# A helical minibinder against neuroglobin

A tyrosine, the only one in this binding site, sits on a helix of neuroglobin, an oxygen-binding heme protein of the nervous system. Beside it lies a hydrophobic patch bordered by charged and polar side chains.

Target sequence: MELPEPELIRQSWREVSRSPLEHGTVLFARLFDLEPDLLPLFQYNCRQFSSPEDCLSSPEFLDHIRKVMLVIDAAVTNVEDLSSLEEYLAGLGRKHQAVGVKLSSFSTVGESLLYMLEKCLGPAFTPATRAAWSQLYGAVVQAMSRGWGGE

Starting binder, 86 residues: MSSKLRELLRVIRYAARAVPRREAINRIVVLVLKVLEEEVTREEADELLRLLEEYASELPREYRRKIERIIRYLRRELREEFRRRQ

In silico complex, binder last:
């Protein structure tokens, strides 16, 4: 298994981070396509969305996308050592468990992330870059999972 | 408050090229994320403001002024947030 290559991560993220909301929307559109059961978990002011299109157009969800992209940006910033983020990520995992997200859904999130990167980068999304992102994402999920079963 | 926190992170990223305080910058990023999640404690909010003031004092005037304006904004907004939590 190849270790994460920090420069491959930083280079590929530079392009994505120029339009974080646009690319984050691609990620979540794919996520809802792959796992529609996640849509009801998003509600604001006690209202659930009737469709992915309704959700992806709401200001509250767009703010959620921006926050997700900032967390990924933080992981990229700390790609060589995630230890500074571990406590934060464990808390984030606990919050997702509490609202009913299954740990298995993060596999679907990971595939959605890789899909978005492929669409953004095209031929520049090489097998080596894909492997590096898979490894980084795996480390992020591992840190989040520490908060998951803490009952 | 979200747009100001995103602006803050952008300014710090540029400033880091001149003054690369890795440990301080990493801690600031974590604390900003906690503010965005509305999970920052009063002690952590005070820490964030202190770290920002210390880091800003080491920067060229241009970056220092931008961060100081954001610090004044954050101090006001965080005080209001903690008042609402009571």
């Amino acid at each position: 298994m190849e270790l994460p290559e920090p420069e491959l991560i930083r280079q590929s993220w530079r392009e994505v981070s120029r339009s974080p909301l646009e690319h984050g929307t691609v990620l979540f559109a794919r996520l809802f396509d792959l796992e529609p059961d996640l849509l009801p978990l998003f509600q604001y002011n006690c209202r659930q969305f009737s469709s992915p299109e309704d959700c992806l157009s709401s200001p509250e969800f767009l703010d959620h996308i921006r926050k997700v992209m900032l967390v990924i940006d933080a992981a990229v910033t700390n790609v060589e050592d995630l230890s500074s983020l571990e406590e934060y990520l464990a808390g984030l995992g606990r919050k997702h468990q509490a609202v009913g997200v299954k740990l298995s859904s993060f596999s679907t999130v990971g595939e959605s992330l890789l899909y978005m990167l492929e669409k953004c980068l095209g031929p520049a999304f090489t097998p080596a870059t894909r492997a590096a992102w898979s490894q980084l994402y795996g480390a992020v999920v591992q840190a989040m999972s520490r908060g998951w079963g803490g009952e | 408050m979200s747009s100001k926190l995103r602006e803050l992170l952008r300014v710090i990223r540029y400033a880091a090229r001149a003054v690369p305080r890795r440990e301080a910058i990493n801690r600031i990023v974590v604390l900003v994320l906690k503010v965005l999640e509305e999970e920052v404690t009063r002690e952590e909010a005070d820490e964030l403001l202190r770290l920002l003031e210390e880091y800003a004092s080491e920067l060229p005037r241009e970056y220092r002024r931008k961060i100081e304006r954001i610090i004044r904004y954050l101090r006001r907004e965080l005080r209001e947030e903690f008042r609402r939590r009571q």

Nothing here is measured in an experiment: structures and binding effects are both computed predictions.

At the start, the binder's first helix meets target Leu70 and Asp73, while its second runs past target Ala74 toward Tyr88 and Lys95. Each design is built from the best one so far, called the reference, and compared with it. Changes always refer to binder residues.

## The hydrophobic patch and its border

The first design combines R13E, L33A and L36F. In the reference, binder Arg13 forms a salt bridge with target Asp73, Leu33 rests against target Leu70, Val71 and Tyr88, and Leu36 grazes target Lys67 and Leu70. The combination is a large predicted loss for binding. No reliable bound arrangement emerges. Placing an acid near Asp73 and shrinking a hydrophobic contact could both hurt, but their effects cannot be separated.

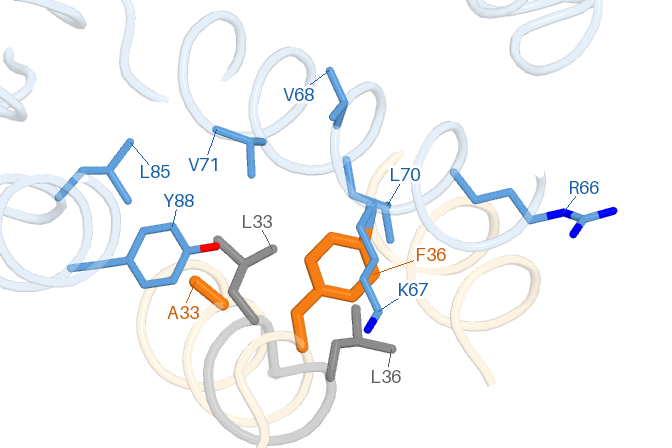
L33A and L36F near target Lys67, Leu70, Val71 and Tyr88, with old side chains in gray, new ones in orange and target residues in blue. Each close-up shows one of several predicted models, with close polar atoms joined by dashes; a bond that most other predictions lack is treated as absent in the text.

L9M replaces a first-helix leucine that only brushes target Leu70. Once it is made, the binder is expected to grip the target more loosely than the reference does. Its placement is uncertain, so contacts offer no explanation, though flexible methionine may fit less well than branched leucine.

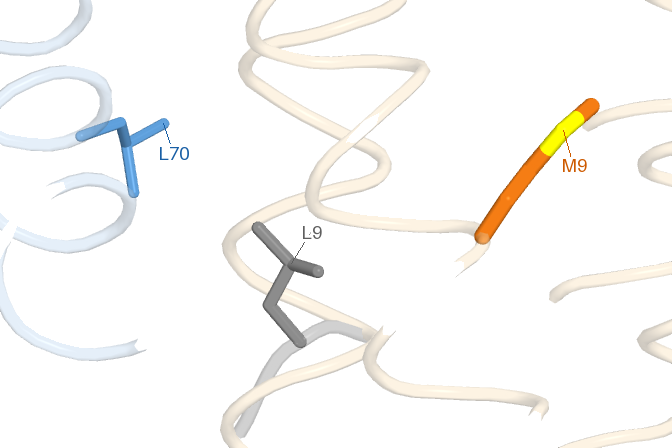
L9M beside target Leu70, with the variant laid onto the reference pose.

The next design carries A15S, L33M and E58V. Binder Ala15 and Glu58, on the first and third helices, have no lasting target contact, whereas Leu33 lies against target Leu70, Val71 and Tyr88. The model output is impaired binding, and the complex has no dependable geometry. L33M is a natural suspect because it alters an existing contact, but it is not tested alone.

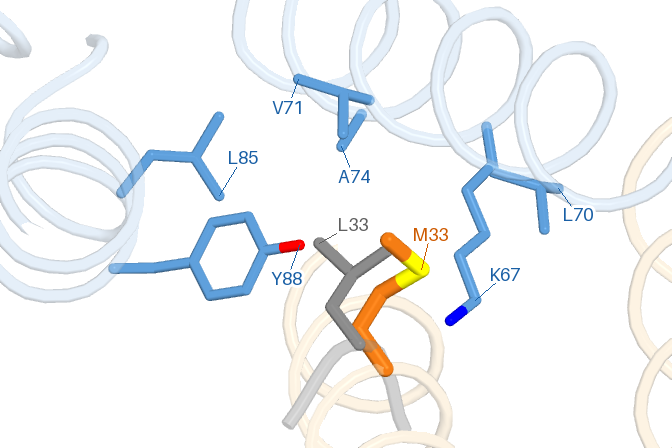
L33M among target Leu70, Val71, Ala74 and Tyr88.

## The two helix ends

S3E alters a serine at the start of the binder's first helix that makes no consistent contact with the target. Predicted affinity turns out much higher, and this design becomes the reference. Glu3 has no steady partner either, but contacts shift elsewhere. Binder Arg6 loses its proximity to the like-charged target Arg66 and meets target Pro20, binder Leu9 reaches target Asp73, and binder Arg13 hydrogen-bonds to target Thr77. Binder Asn26 loses its hydrogen bond to target Asn78, and Leu33 its contact with target Leu70. The added negative charge may help the helix settle beside a basic part of the target.

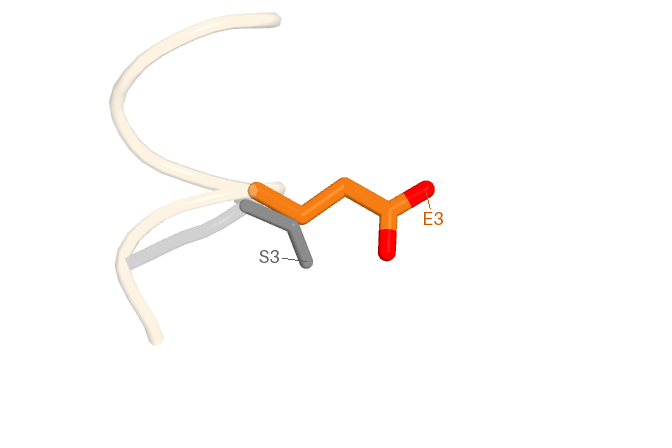
S3E, with the old binder laid onto the new pose and no target residue close enough to draw.

E37M, at the end of the second helix, removes a glutamate that leans on and hydrogen-bonds to target Tyr88 and pairs with target Lys95. The change is a large loss for computed binding. Methionine instead lies against target Lys67. It can replace neither polar interaction, which probably explains the cost.

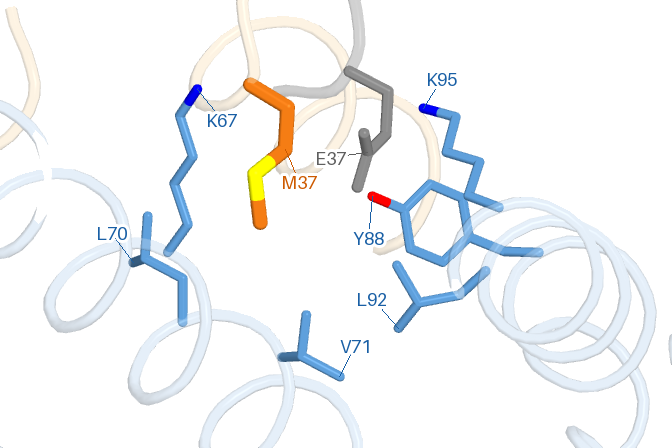
E37M with target Lys67, Tyr88, Leu92 and Lys95.

S2I replaces a first-helix serine in marginal contact with target Arg66 and Leu70. With this change, the binder is predicted to hold the target far more tightly than the reference does. Ile2 nestles against target Arg66 and Lys67, plausibly using the hydrocarbon stems of these charged side chains as a packing surface. The reference now carries S2I and S3E.

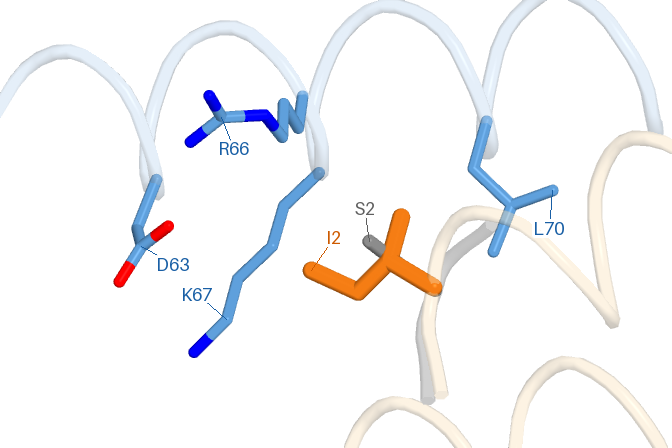
S2I near target Asp63, Arg66, Lys67 and Leu70.

## Along the first helix

R6S shortens an arginine that hydrogen-bonds to the backbone of target Ser17 and touches target Pro20 and Leu70. The model returns essentially unaltered binding, and the reference stays. Ser6 only skims target Leu70 and Asp73, and some other contacts disappear, including a salt bridge from binder Arg17 to target Glu7. Despite its contacts, the arginine seems to bring little net benefit.

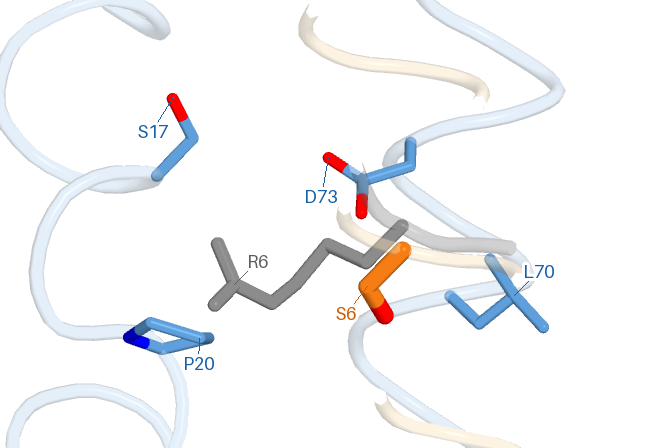
R6S with target Ser17, Pro20, Leu70 and Asp73.

R10E reverses the charge of a binder arginine lying near target Arg18. Computed affinity comes out about the same, and the change is not kept. Glu10 finds no regular partner. The repulsion it removes may be weak, as is common between charges exposed to water.

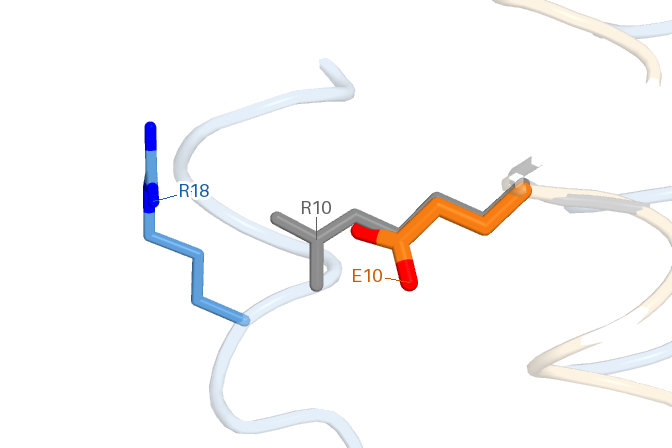
R10E beside target Arg18.

L5Y puts an aromatic ring in place of a binder leucine that sits against target Leu70. This is a predicted loss for binding. Tyrosine keeps that contact, while the distant bridge from binder Arg17 to target Glu7 is lost. The ring may seat the helix less well, since R6S loses the same bridge without evident cost.

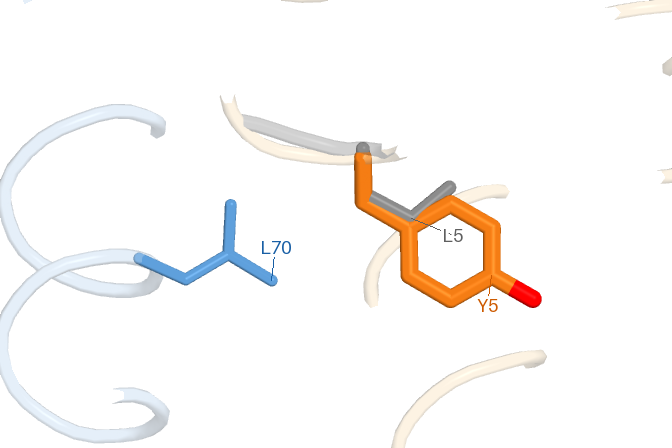
L5Y beside target Leu70.

## Across the two-helix face

I25M changes a second-helix isoleucine just within reach of target Thr77 and Asn78. Once it is made, the binder's modelled grip is looser than that of the reference. Met25 merely grazes Asn78, and so small a difference in contacts does not explain the result.

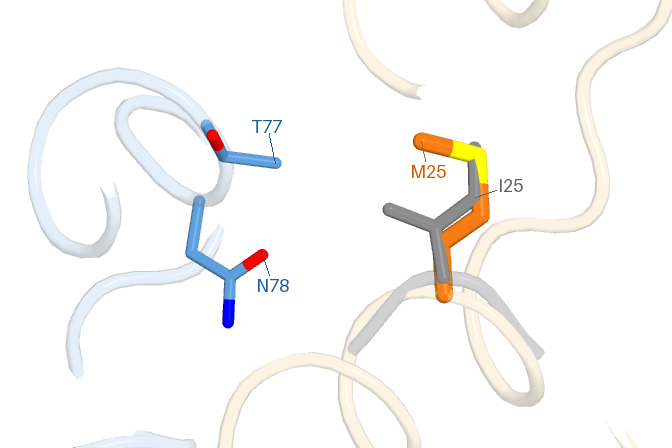
I25M near target Thr77 and Asn78.

I2V, L5M and E37M come together. In the reference, binder Ile2 touches target Arg66 and Lys67, Leu5 touches target Leu70, and Glu37 engages target Tyr88 and Lys95. The prediction is severely impaired binding. Val2 moves to Leu70, Met5 has no stable contact, and Met37 lies on target Lys67 and Val71. Binder Leu9 also comes away from target Leu70 and Asp73. E37M is very costly alone and probably contributes, while the share of the other changes is unknown.

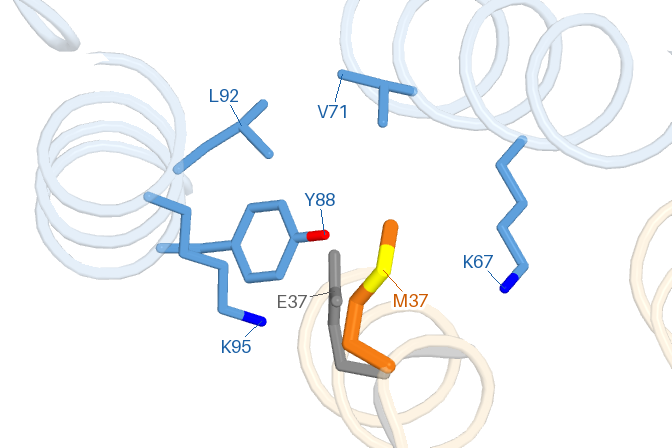
E37M among target Lys67, Val71, Tyr88 and Lys95.

Another design joins R6L, L9M and L33I. Beforehand, binder Arg6 contacts target Ser17, Pro20 and Leu70; Leu9 covers target Leu70, Asp73 and Ala74; and Leu33 meets target Val71, Ala74 and Tyr88. Predicted affinity turns out much lower. Leu6 rests on target Pro20, Arg66 and Leu70, Met9 on target Asp73 and Thr77, and Ile33 no longer reaches Val71. Binder Arg13 shifts toward target Trp13 and Ser17, giving up hydrogen bonds to Thr77 and the Asp73 backbone. Disturbed central packing is a plausible cause, consistent with L9M alone.

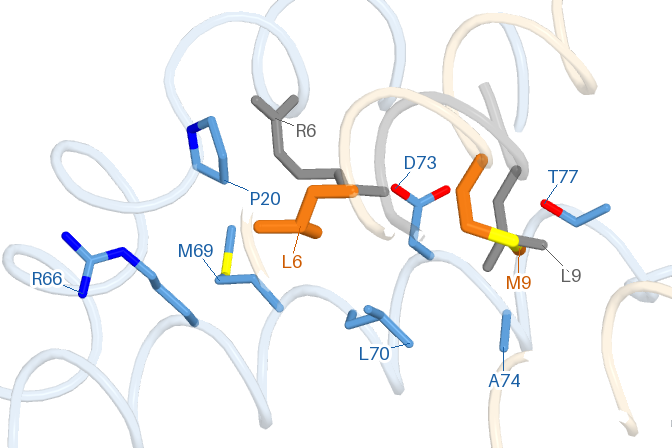
R6L and L9M with target Pro20, Arg66, Leu70, Asp73 and Thr77.

R6S appears again, now with Y14E and L36A. Binder Arg6 starts against target Ser17, Pro20 and Leu70, Tyr14 against target Arg14, and Leu36 against target Lys67 and Leu70. The set is a predicted gain for binding, and all three changes enter the reference. Glu14 forms a salt bridge with target Arg14, while Ser6 and Ala36 make only glancing contacts. Binder Ile2 adds target Leu70, and binder Arg10 hydrogen-bonds to the backbone of target Ser17. Binder Glu37 stops packing against target Tyr88 but keeps its hydrogen bond. The new charge pair may help, as may the room left by smaller side chains, but no single change can take the credit.

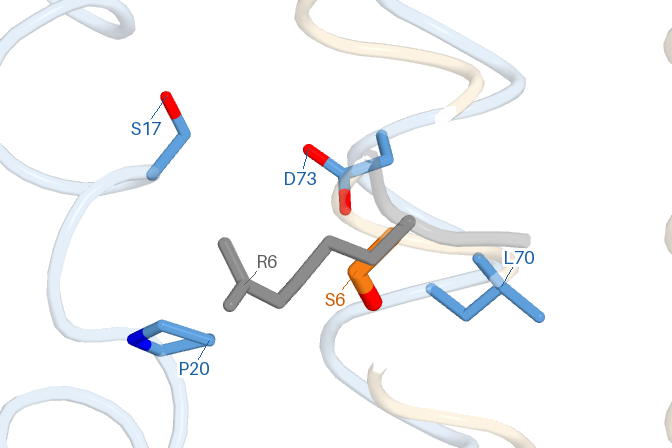
R6S in the combined design, near target Ser17, Pro20, Leu70 and Asp73.

## The polar rim

R17K alters a first-helix arginine that pairs with target Glu7 and also lies near target Arg14. With lysine there, the binder is expected to grip about as tightly as the reference, which is retained. The salt bridge goes and the like-charge neighbour remains, suggesting that this bridge is worth little.

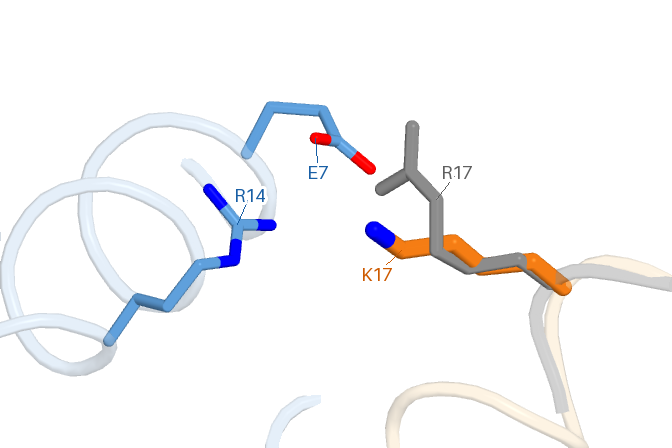
R17K with target Glu7 and Arg14.

R10Y replaces the binder arginine that now rests on target Ser17 and bonds to its backbone. Modelled binding is effectively unaltered, so the change is set aside. Tyr10 lightly touches target Arg14, Ser17 and Arg18. Binder Arg17 loses its bridge, but binder Asn26 gains a hydrogen bond to target Asp81 and binder Glu37 packs against target Tyr88 again. These shifts may offset one another.

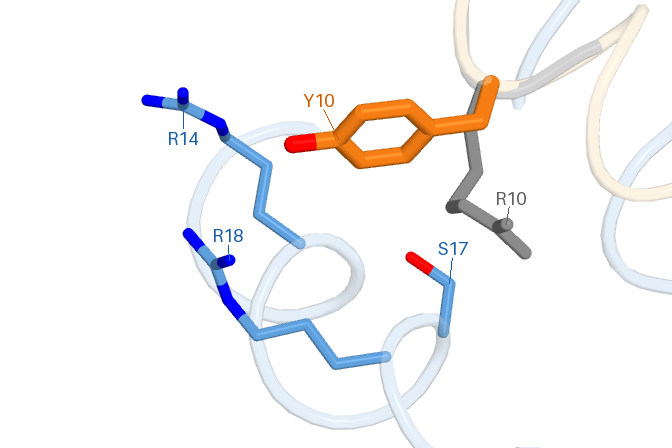
R10Y near target Arg14, Ser17 and Arg18.

R10T, E14D and R22N shorten binder side chains that respectively contact target Ser17, pair with target Arg14 and pair with target Asp81. Computed affinity proves roughly unchanged, and the reference stands. Thr10 hardly reaches Ser17, and Asp14 and Asn22 have no persistent partners. New hydrogen bonds, from binder Arg21 to target Thr77 and Asn78 and from binder Asn26 to target Asp81, may compensate.

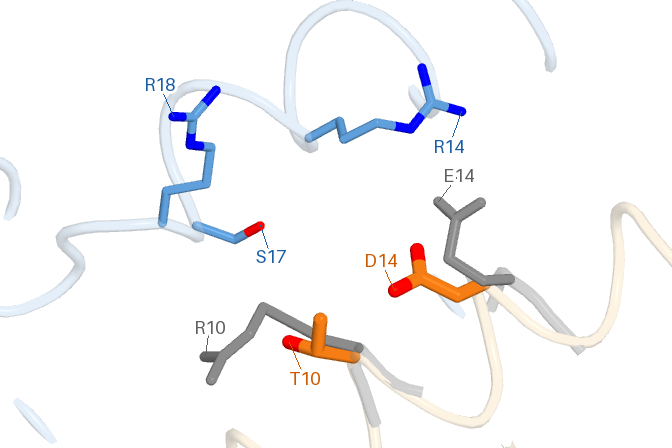
R10T and E14D with target Arg14, Ser17 and Arg18.

R22K exchanges the second-helix arginine that forms a salt bridge with target Asp81. The change is predicted to be binding-neutral and is not carried forward. Lys22 touches Asp81 without bridging to it, while binder Asn26 switches from packing against that aspartate to hydrogen-bonding with it. One polar contact seems able to stand in for another here.

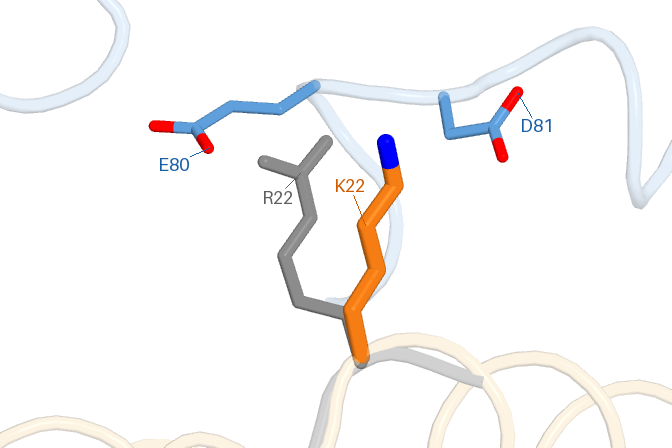
R22K beside target Glu80 and Asp81.

## The whole interface

The best design overall carries S2I, S3E, R6S, Y14E and L36A. It is predicted to bind far better than the start, and its interface is modelled with confidence.

Final sequence: MIEKLSELLRVIREAARAVPRREAINRIVVLVLKVAEEEVTREEADELLRLLEEYASELPREYRRKIERIIRYLRRELREEFRRRQ

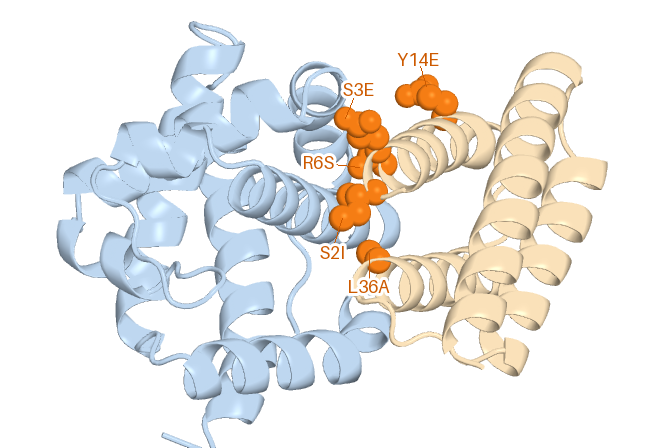
The final complex, with the target in pale blue, the binder in pale orange and side chains that differ from the start as orange spheres.

The predictions favor an aliphatic binder face over target Leu70, Val71, Ala74 and Tyr88, supplied by Leu5, Leu9, Val29, Val32 and Leu33. Two polar binder residues flank it: Arg13 engages target Asp73 and Thr77, and Glu37 engages target Tyr88 and Lys95. The evidence for Glu37 comes from a single change, whereas Arg13 and Leu33 are altered only in combinations. At the binder's N-terminus, the predictions prefer a branched hydrophobe at position 2 and an acid at position 3, which pairs with target Arg66 in the final model.

Small side chains are accommodated at binder positions 6 and 36, and rim positions 10, 14, 17 and 22 tolerate the substitutions tried, even when a salt bridge is lost. The predictions argue against tyrosine at position 5 and methionine at 9, 25 or 37, and they favor leaving the central leucines and their flanking arginine and glutamate in place.